The target is the ATP-dependent Clp protease adaptor ClpS from Rhizobium.

Target sequence: MAENDVVLAPRVKTTPKVEKPKLYKVLLFNDDYTPREFVVMVLKYVFRADGSSAEKIMLTAHMKGSSVVAVYTKDIAETKVKEAMDLAKEAGFPLMFTAEPEE

Starting nanobody, numbered sequentially along the chain: QVQLVESGGGLVQAGGSLRLSCAASGFTLGIVDVWWYRQAPGKEREWVAAIQGNSSSAWYADSVKGRFTISRDNAKNTVYLQMNSLKPEDTAVYYCNVDKRVGRYVFESYWGQGTQVTVSA

All structures and outcomes here come from computation, and none has been measured in an experiment.

What happens if the nanobody takes D33Q, A50L and R104Y together? D33 forms a salt bridge with the target's K64, A50 rests against its M63, and R104 lies along its K20 and L23 while hydrogen bonding to the backbone of P21. The variant is predicted to be severely damaging and has no reliable pose. Lost charge pairing or crowding at M63 could be responsible. The starting sequence remains the working design.

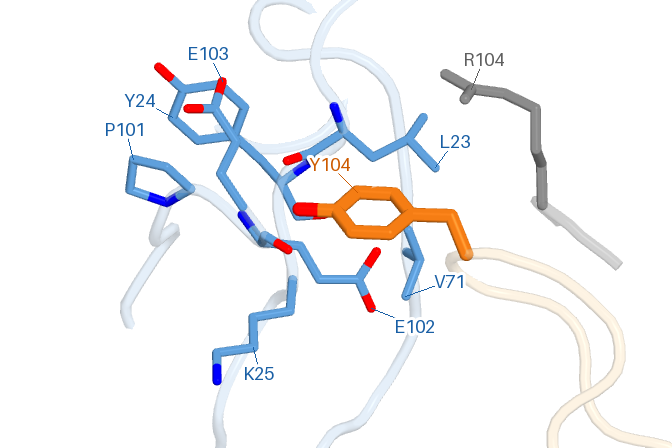
R104Y laid onto the earlier pose near the target's L23, V71 and E102, with the old side chain gray, the new one orange and target residues blue. Throughout, dashed lines are the polar contacts of just the one model drawn; the text goes by what most predictions agree on, which may be fewer bonds.

How about I31S, F107Y and S109D? I31 has no steady contact, F107 sits against the target's V71, and S109 only grazes its K56. This combination is expected to hurt, and its placement is uncertain. A hydroxyl may be unwelcome beside the nonpolar valine, but the three effects cannot be separated. None is kept.

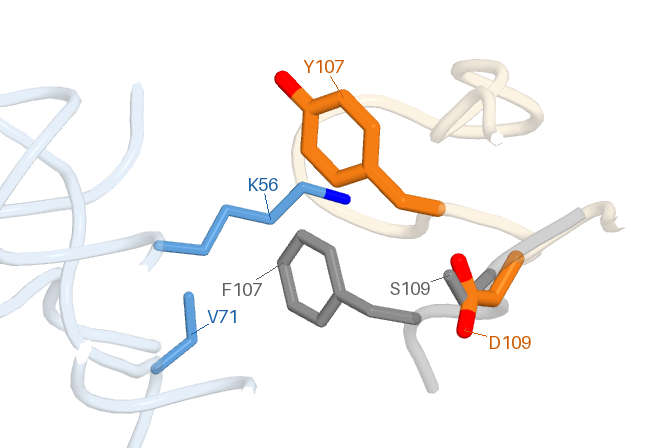
F107Y and S109D with the target's K56 and V71.

What do Q52E, Y105D and V106R do? Q52 lies against the target's K64 and Y105 against its L23, while V106 holds no lasting contact. The variant outperforms the starting sequence in silico and becomes the working design. E52 stays on K64, D105 now touches V71, and R106 finds no steady partner. An acid beside the lysine plausibly improves the charge match, though no single mutation can claim the gain.

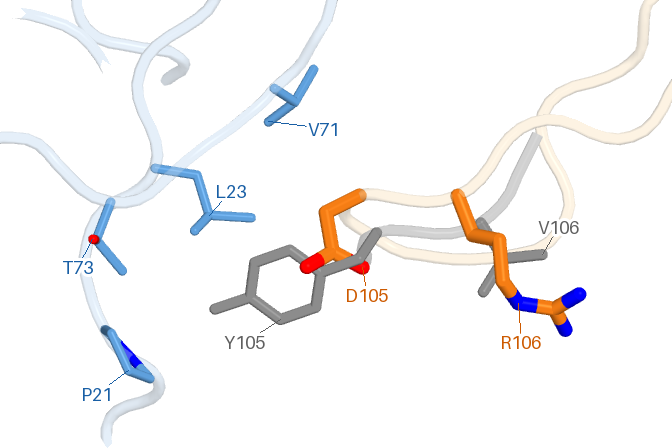
Y105D and V106R with the target's P21, L23, V71 and T73.

Suppose an amide and an acid trade places, through N97D and D105Q? N97 hydrogen bonds to the target's K56, and D105 touches its V71. The pair is expected to hurt badly and is dropped, with no dependable pose to inspect. An acid might seem a natural partner for K56, but the binder's D99 already serves that lysine, and a second negative charge nearby may be costly.

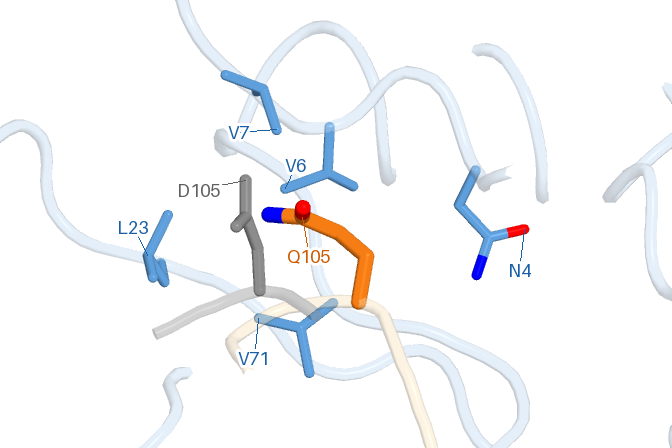
D105Q with the target's V6, V7, L23 and V71.

Where do A50G, D99N and F107L lead? A50 touches the target's M63, D99 forms a salt bridge with K56, and F107 covers V71. The variant underperforms heavily in silico, and its position on the target is unresolved. Each mutation takes something away (a methyl group, a charge, an aromatic ring), and any of these losses could matter.

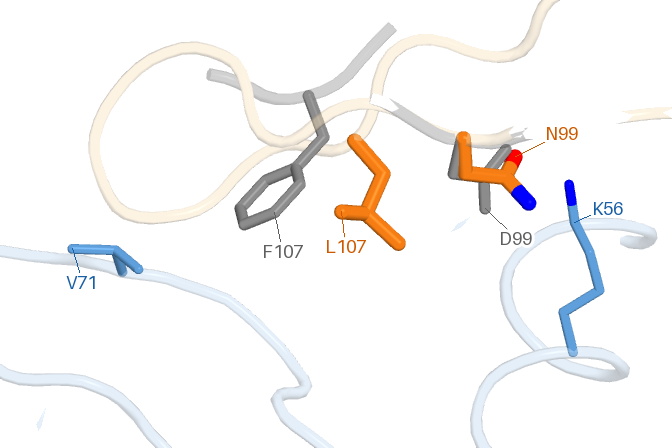
F107L and D99N laid onto the earlier pose, with the target's K56 and V71.

And if A50L is joined by D99G and R104G? A50 meets the target's M63 and D99 pairs with K56. R104 contacts L23 and the P21 backbone, and also lies against the similarly charged K20. The set is predicted to be highly damaging, with no trustworthy pose. Any relief of repulsion at K20 is probably outweighed by losing two charged side chains and loosening CDR3 with glycines.

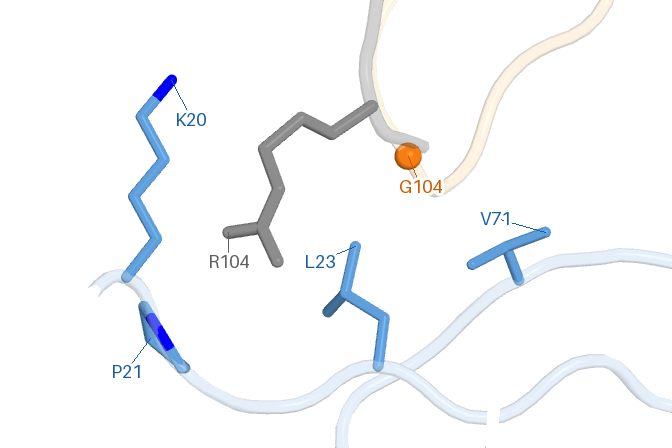
R104G laid onto the earlier pose, with the target's K20, P21, L23 and V71.

What follows from D33S, D99F and R104H? The two aspartates pair with the target's K64 and K56 respectively, and R104 reaches the stretch from K20 to L23. The variant falls far below the working design in silico and cannot be placed with confidence. Neither serine nor phenylalanine can balance a lysine's charge, which is a likely part of the cost.

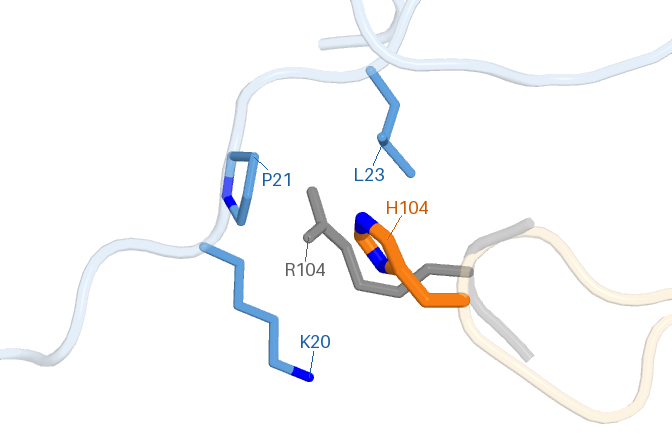
R104H laid onto the earlier pose, with the target's K20, P21 and L23.

What is the effect of D33Q, W35Y and W59L? D33 pairs with the target's K64, W35 spreads across K56, L59 and M63 on the target helix, and W59 leans on M63. These mutations are expected to hurt greatly, and no clear binding mode emerges. Less coverage of the helix and the missing salt bridge are both plausible causes.

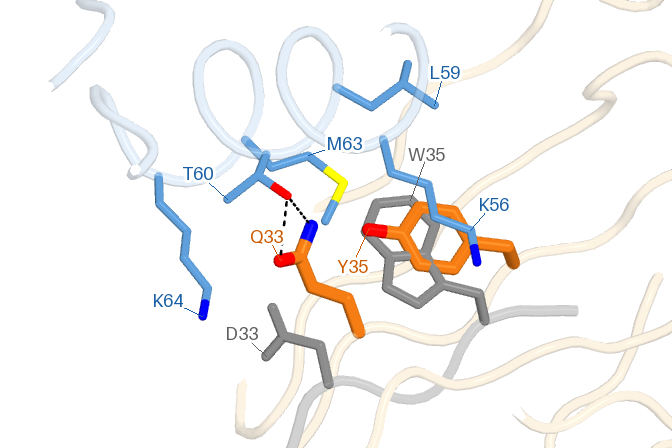
W35Y and D33Q with the target's K56, L59, T60, M63 and K64.

How does the design respond to E52K and K100L? E52 lies against the target's K64, whereas the binder's K100 has no regular partner. The pair is predicted to be very damaging, leaving the pose in doubt. A lysine at 52 would face another lysine, so repulsion is the simplest inference, although K100L could also disturb CDR3.

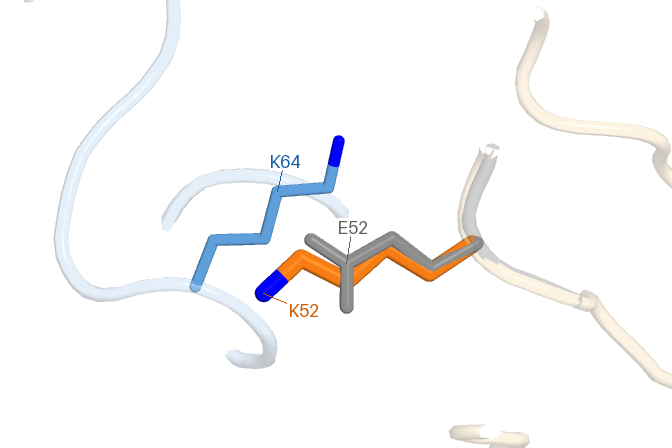
E52K laid onto the earlier pose, with the target's K64.

What comes of S57K, W59I and F107W? S57 makes no steady contact, W59 touches the target's M63, and F107 touches its V71. The combination is predicted to be advantageous, and all three mutations enter the working design. K57 hydrogen bonds to the backbone of M63, the binder's I59 fits against the target's L59, H62 and M63, and W107 spans V68 and V71.

Elsewhere, D33 settles against M63 and K64 and E52 reaches M63, while W35 loses that methionine. The compact isoleucine may let the helix sit closer while the larger ring covers more of the nonpolar strand, but the credit belongs to the set.

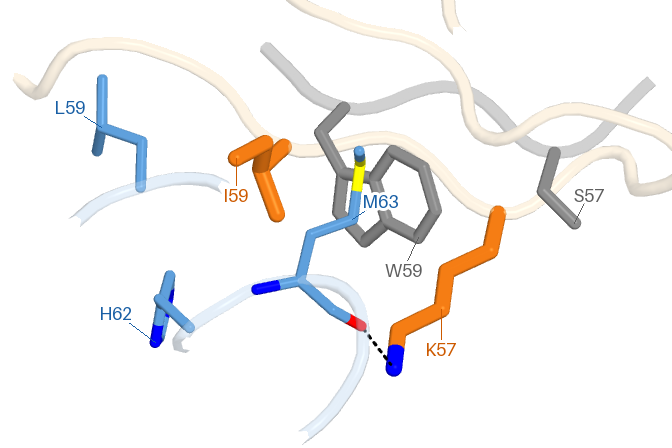
W59I and S57K with the target's L59, H62 and M63.

What about three chemically conservative mutations, D33E, W35Y and I51V? D33 touches the target's M63 and pairs with K64, W35 covers K56 and L59, and I51 just brushes M63. The variant underperforms by a wide margin in silico and yields no convincing pose. Since the negative charge survives, the trouble may be one of shape: a longer acid, a smaller ring or a trimmed isoleucine.

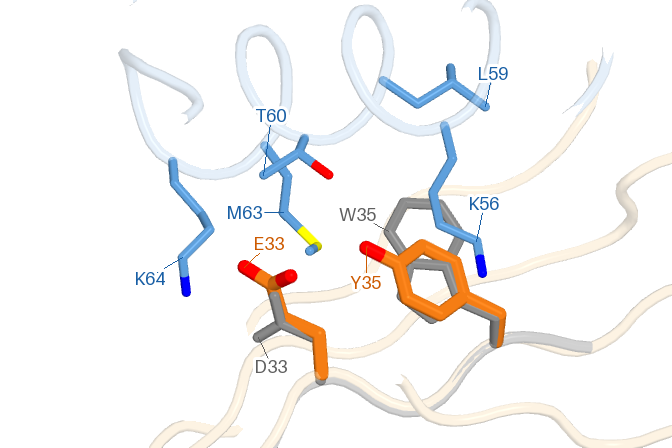
D33E and W35Y laid onto the earlier pose, with the target's K56, L59, T60, M63 and K64.

What happens with I31S and R101P? I31 has no stable contact, while R101 forms a salt bridge with the target's E102. The pair is expected to help, and it is carried into the working design. Neither new residue holds onto the target, but the pose shifts. W35 regains M63, R104 leaves L23 for E102 and E103, and D105 leaves V71 and reaches K25. The binder's Y37 loses K56.

Proline may stiffen CDR3 in a useful shape, although the contacts do not establish this. I31S also appeared in an earlier losing variant, so it is unlikely to explain that loss alone.

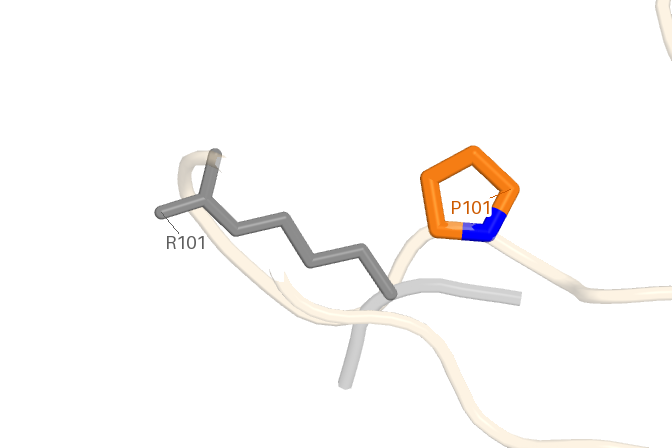
R101P, with the old binder laid onto the new pose and no target residue close enough to be drawn.

How do D33S, W35H and R104S fare? D33 engages the target's M63 and K64, W35 covers K56, L59 and M63, and R104 now hydrogen bonds to the backbone of E102 and E103. The variant is predicted to be severely damaging, with no settled pose. Smaller side chains probably leave gaps at the helix and fall short of the target's acidic tail.

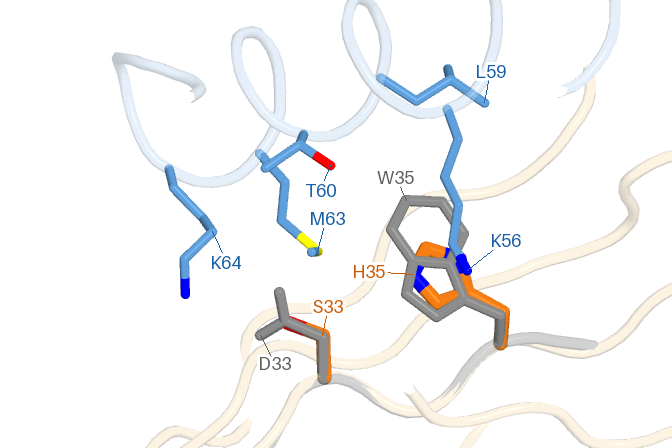
W35H and D33S laid onto the earlier pose, with the target's K56, L59, T60, M63 and K64.

What if the mutations are W35T and D99M? Both original residues meet the target's K56, D99 through a salt bridge and W35 through a ring that also covers L59 and M63. This pair is expected to hurt a great deal, and the complex cannot be modelled reliably. The lysine likely loses both its counter-charge and the surface that supports its hydrocarbon stem.

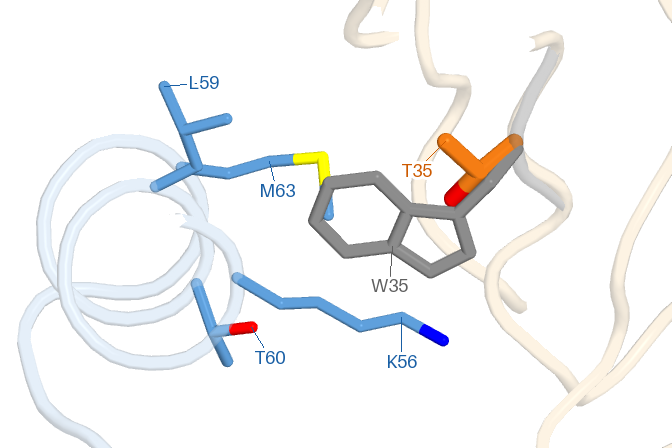
W35T laid onto the earlier pose, with the target's K56, L59, T60 and M63.

What do D33N, I59V and D105V bring? D33 pairs with the target's K64, and I59 contacts its L59, H62 and M63. D105 touches K25, V68 and the similarly charged E102. The variant strongly underperforms in silico, and its pose is uncertain. Removing acids near two target lysines, and shortening a well-placed nonpolar side chain, may cost more than easing the repulsion from E102 returns.

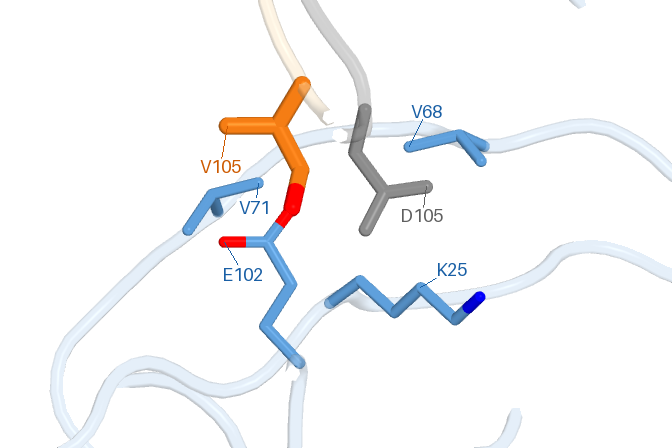
D105V with the target's K25, V68, V71 and E102.

How does the interface take W35I, E52I and D99Y? W35 spans the target's K56, L59 and M63, while E52 and D99 form salt bridges with K64 and K56 respectively. The set is predicted to be highly damaging. In a shifted pose, I35 keeps only K56, I52 touches M63 and K64, and Y99 lies on K56 and hydrogen bonds to the backbone of the target's S52.

The binder's W111 also reaches S52, but D33 loses its packing on M63 and K64, and K57 loses its hydrogen bond. The new contacts apparently cannot replace the charge pairs and the broad ring.

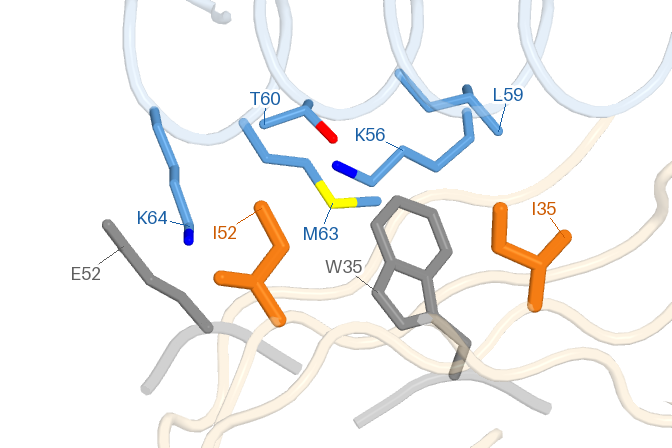
W35I and E52I with the target's K56, L59, T60, M63 and K64.

What results from D33G, N97S and R104L? D33 pairs with the target's K64, N97 hydrogen bonds to K56, and R104 holds the backbone of E102 and E103. The mutations are expected to hurt severely, and no credible pose is found. Glycine and leucine have no polar side chain to offer and serine has less reach, so all three sites may be weakened.

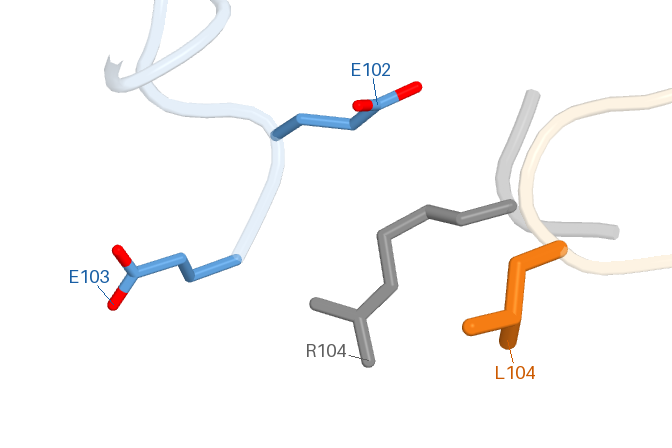
R104L laid onto the earlier pose, with the target's E102 and E103.

And what of I51F with D105Y, which restores the starting tyrosine? I51 skims the target's M63, and D105 touches K25, V68 and E102. The variant underperforms sharply in silico and is set aside. F51 still only skims M63, and Y105 keeps the aspartate's neighbours and adds V71. However, D33 no longer packs against K64, and W107 loses V68. The added bulk may displace useful contacts, or the acid near K25 may be missed.

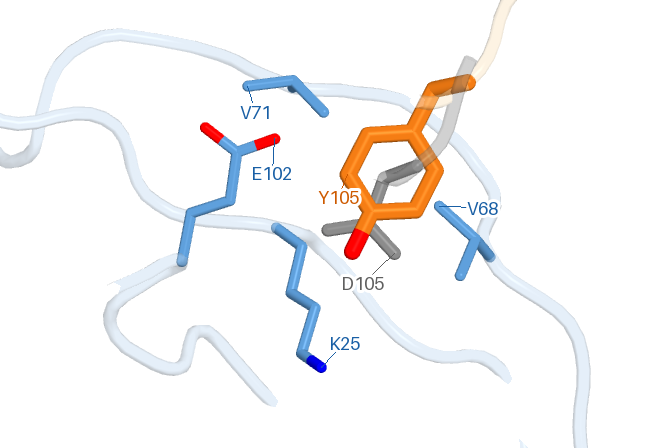
D105Y with the target's K25, V68, V71 and E102.

The best design overall is therefore the one reached with I31S and R101P, which also carries Q52E, S57K, W59I, Y105D, V106R and F107W. It far outperforms the starting nanobody in silico, and its interface is predicted with confidence.

Final sequence: QVQLVESGGGLVQAGGSLRLSCAASGFTLGSVDVWWYRQAPGKEREWVAAIEGNSSKAIYADSVKGRFTISRDNAKNTVYLQMNSLKPEDTAVYYCNVDKPVGRDRWESYWGQGTQVTVSA

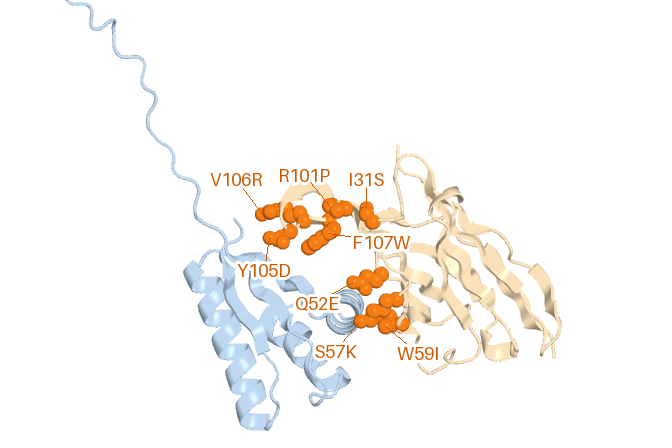
The whole final complex, with the target pale blue, the binder pale orange and the side chains that differ from the start as orange spheres.

What, then, does this target want? The predictions favor a binder that covers the nonpolar middle of its helix and meets the lysine on either side with negative charge. On the binder, D99 and the neutral N97 serve K56, while D33 and E52 serve K64. Between them, a broad W35, W47, a small A50 and a branched I59 cover the target's L59 and M63, and K57 donates a hydrogen bond to the M63 backbone.

Beside the helix, the predictions favor a large aromatic at binder position 107 against the target's V68, a small acid at 105 near K25, and arginines at 104 and 106 for the acidic tail, where R106 forms a salt bridge with E102. The starting salt bridge from R101 appears dispensable.

Because every variant combines mutations, these preferences are inferences. Still, every variant that alters D33, W35, N97, D99 or R104 is predicted to fare much worse. The predictions argue against neutralizing the acids that face the lysines, putting a positive charge at 52, shrinking W35, or adding bulk that gains one contact at the expense of others.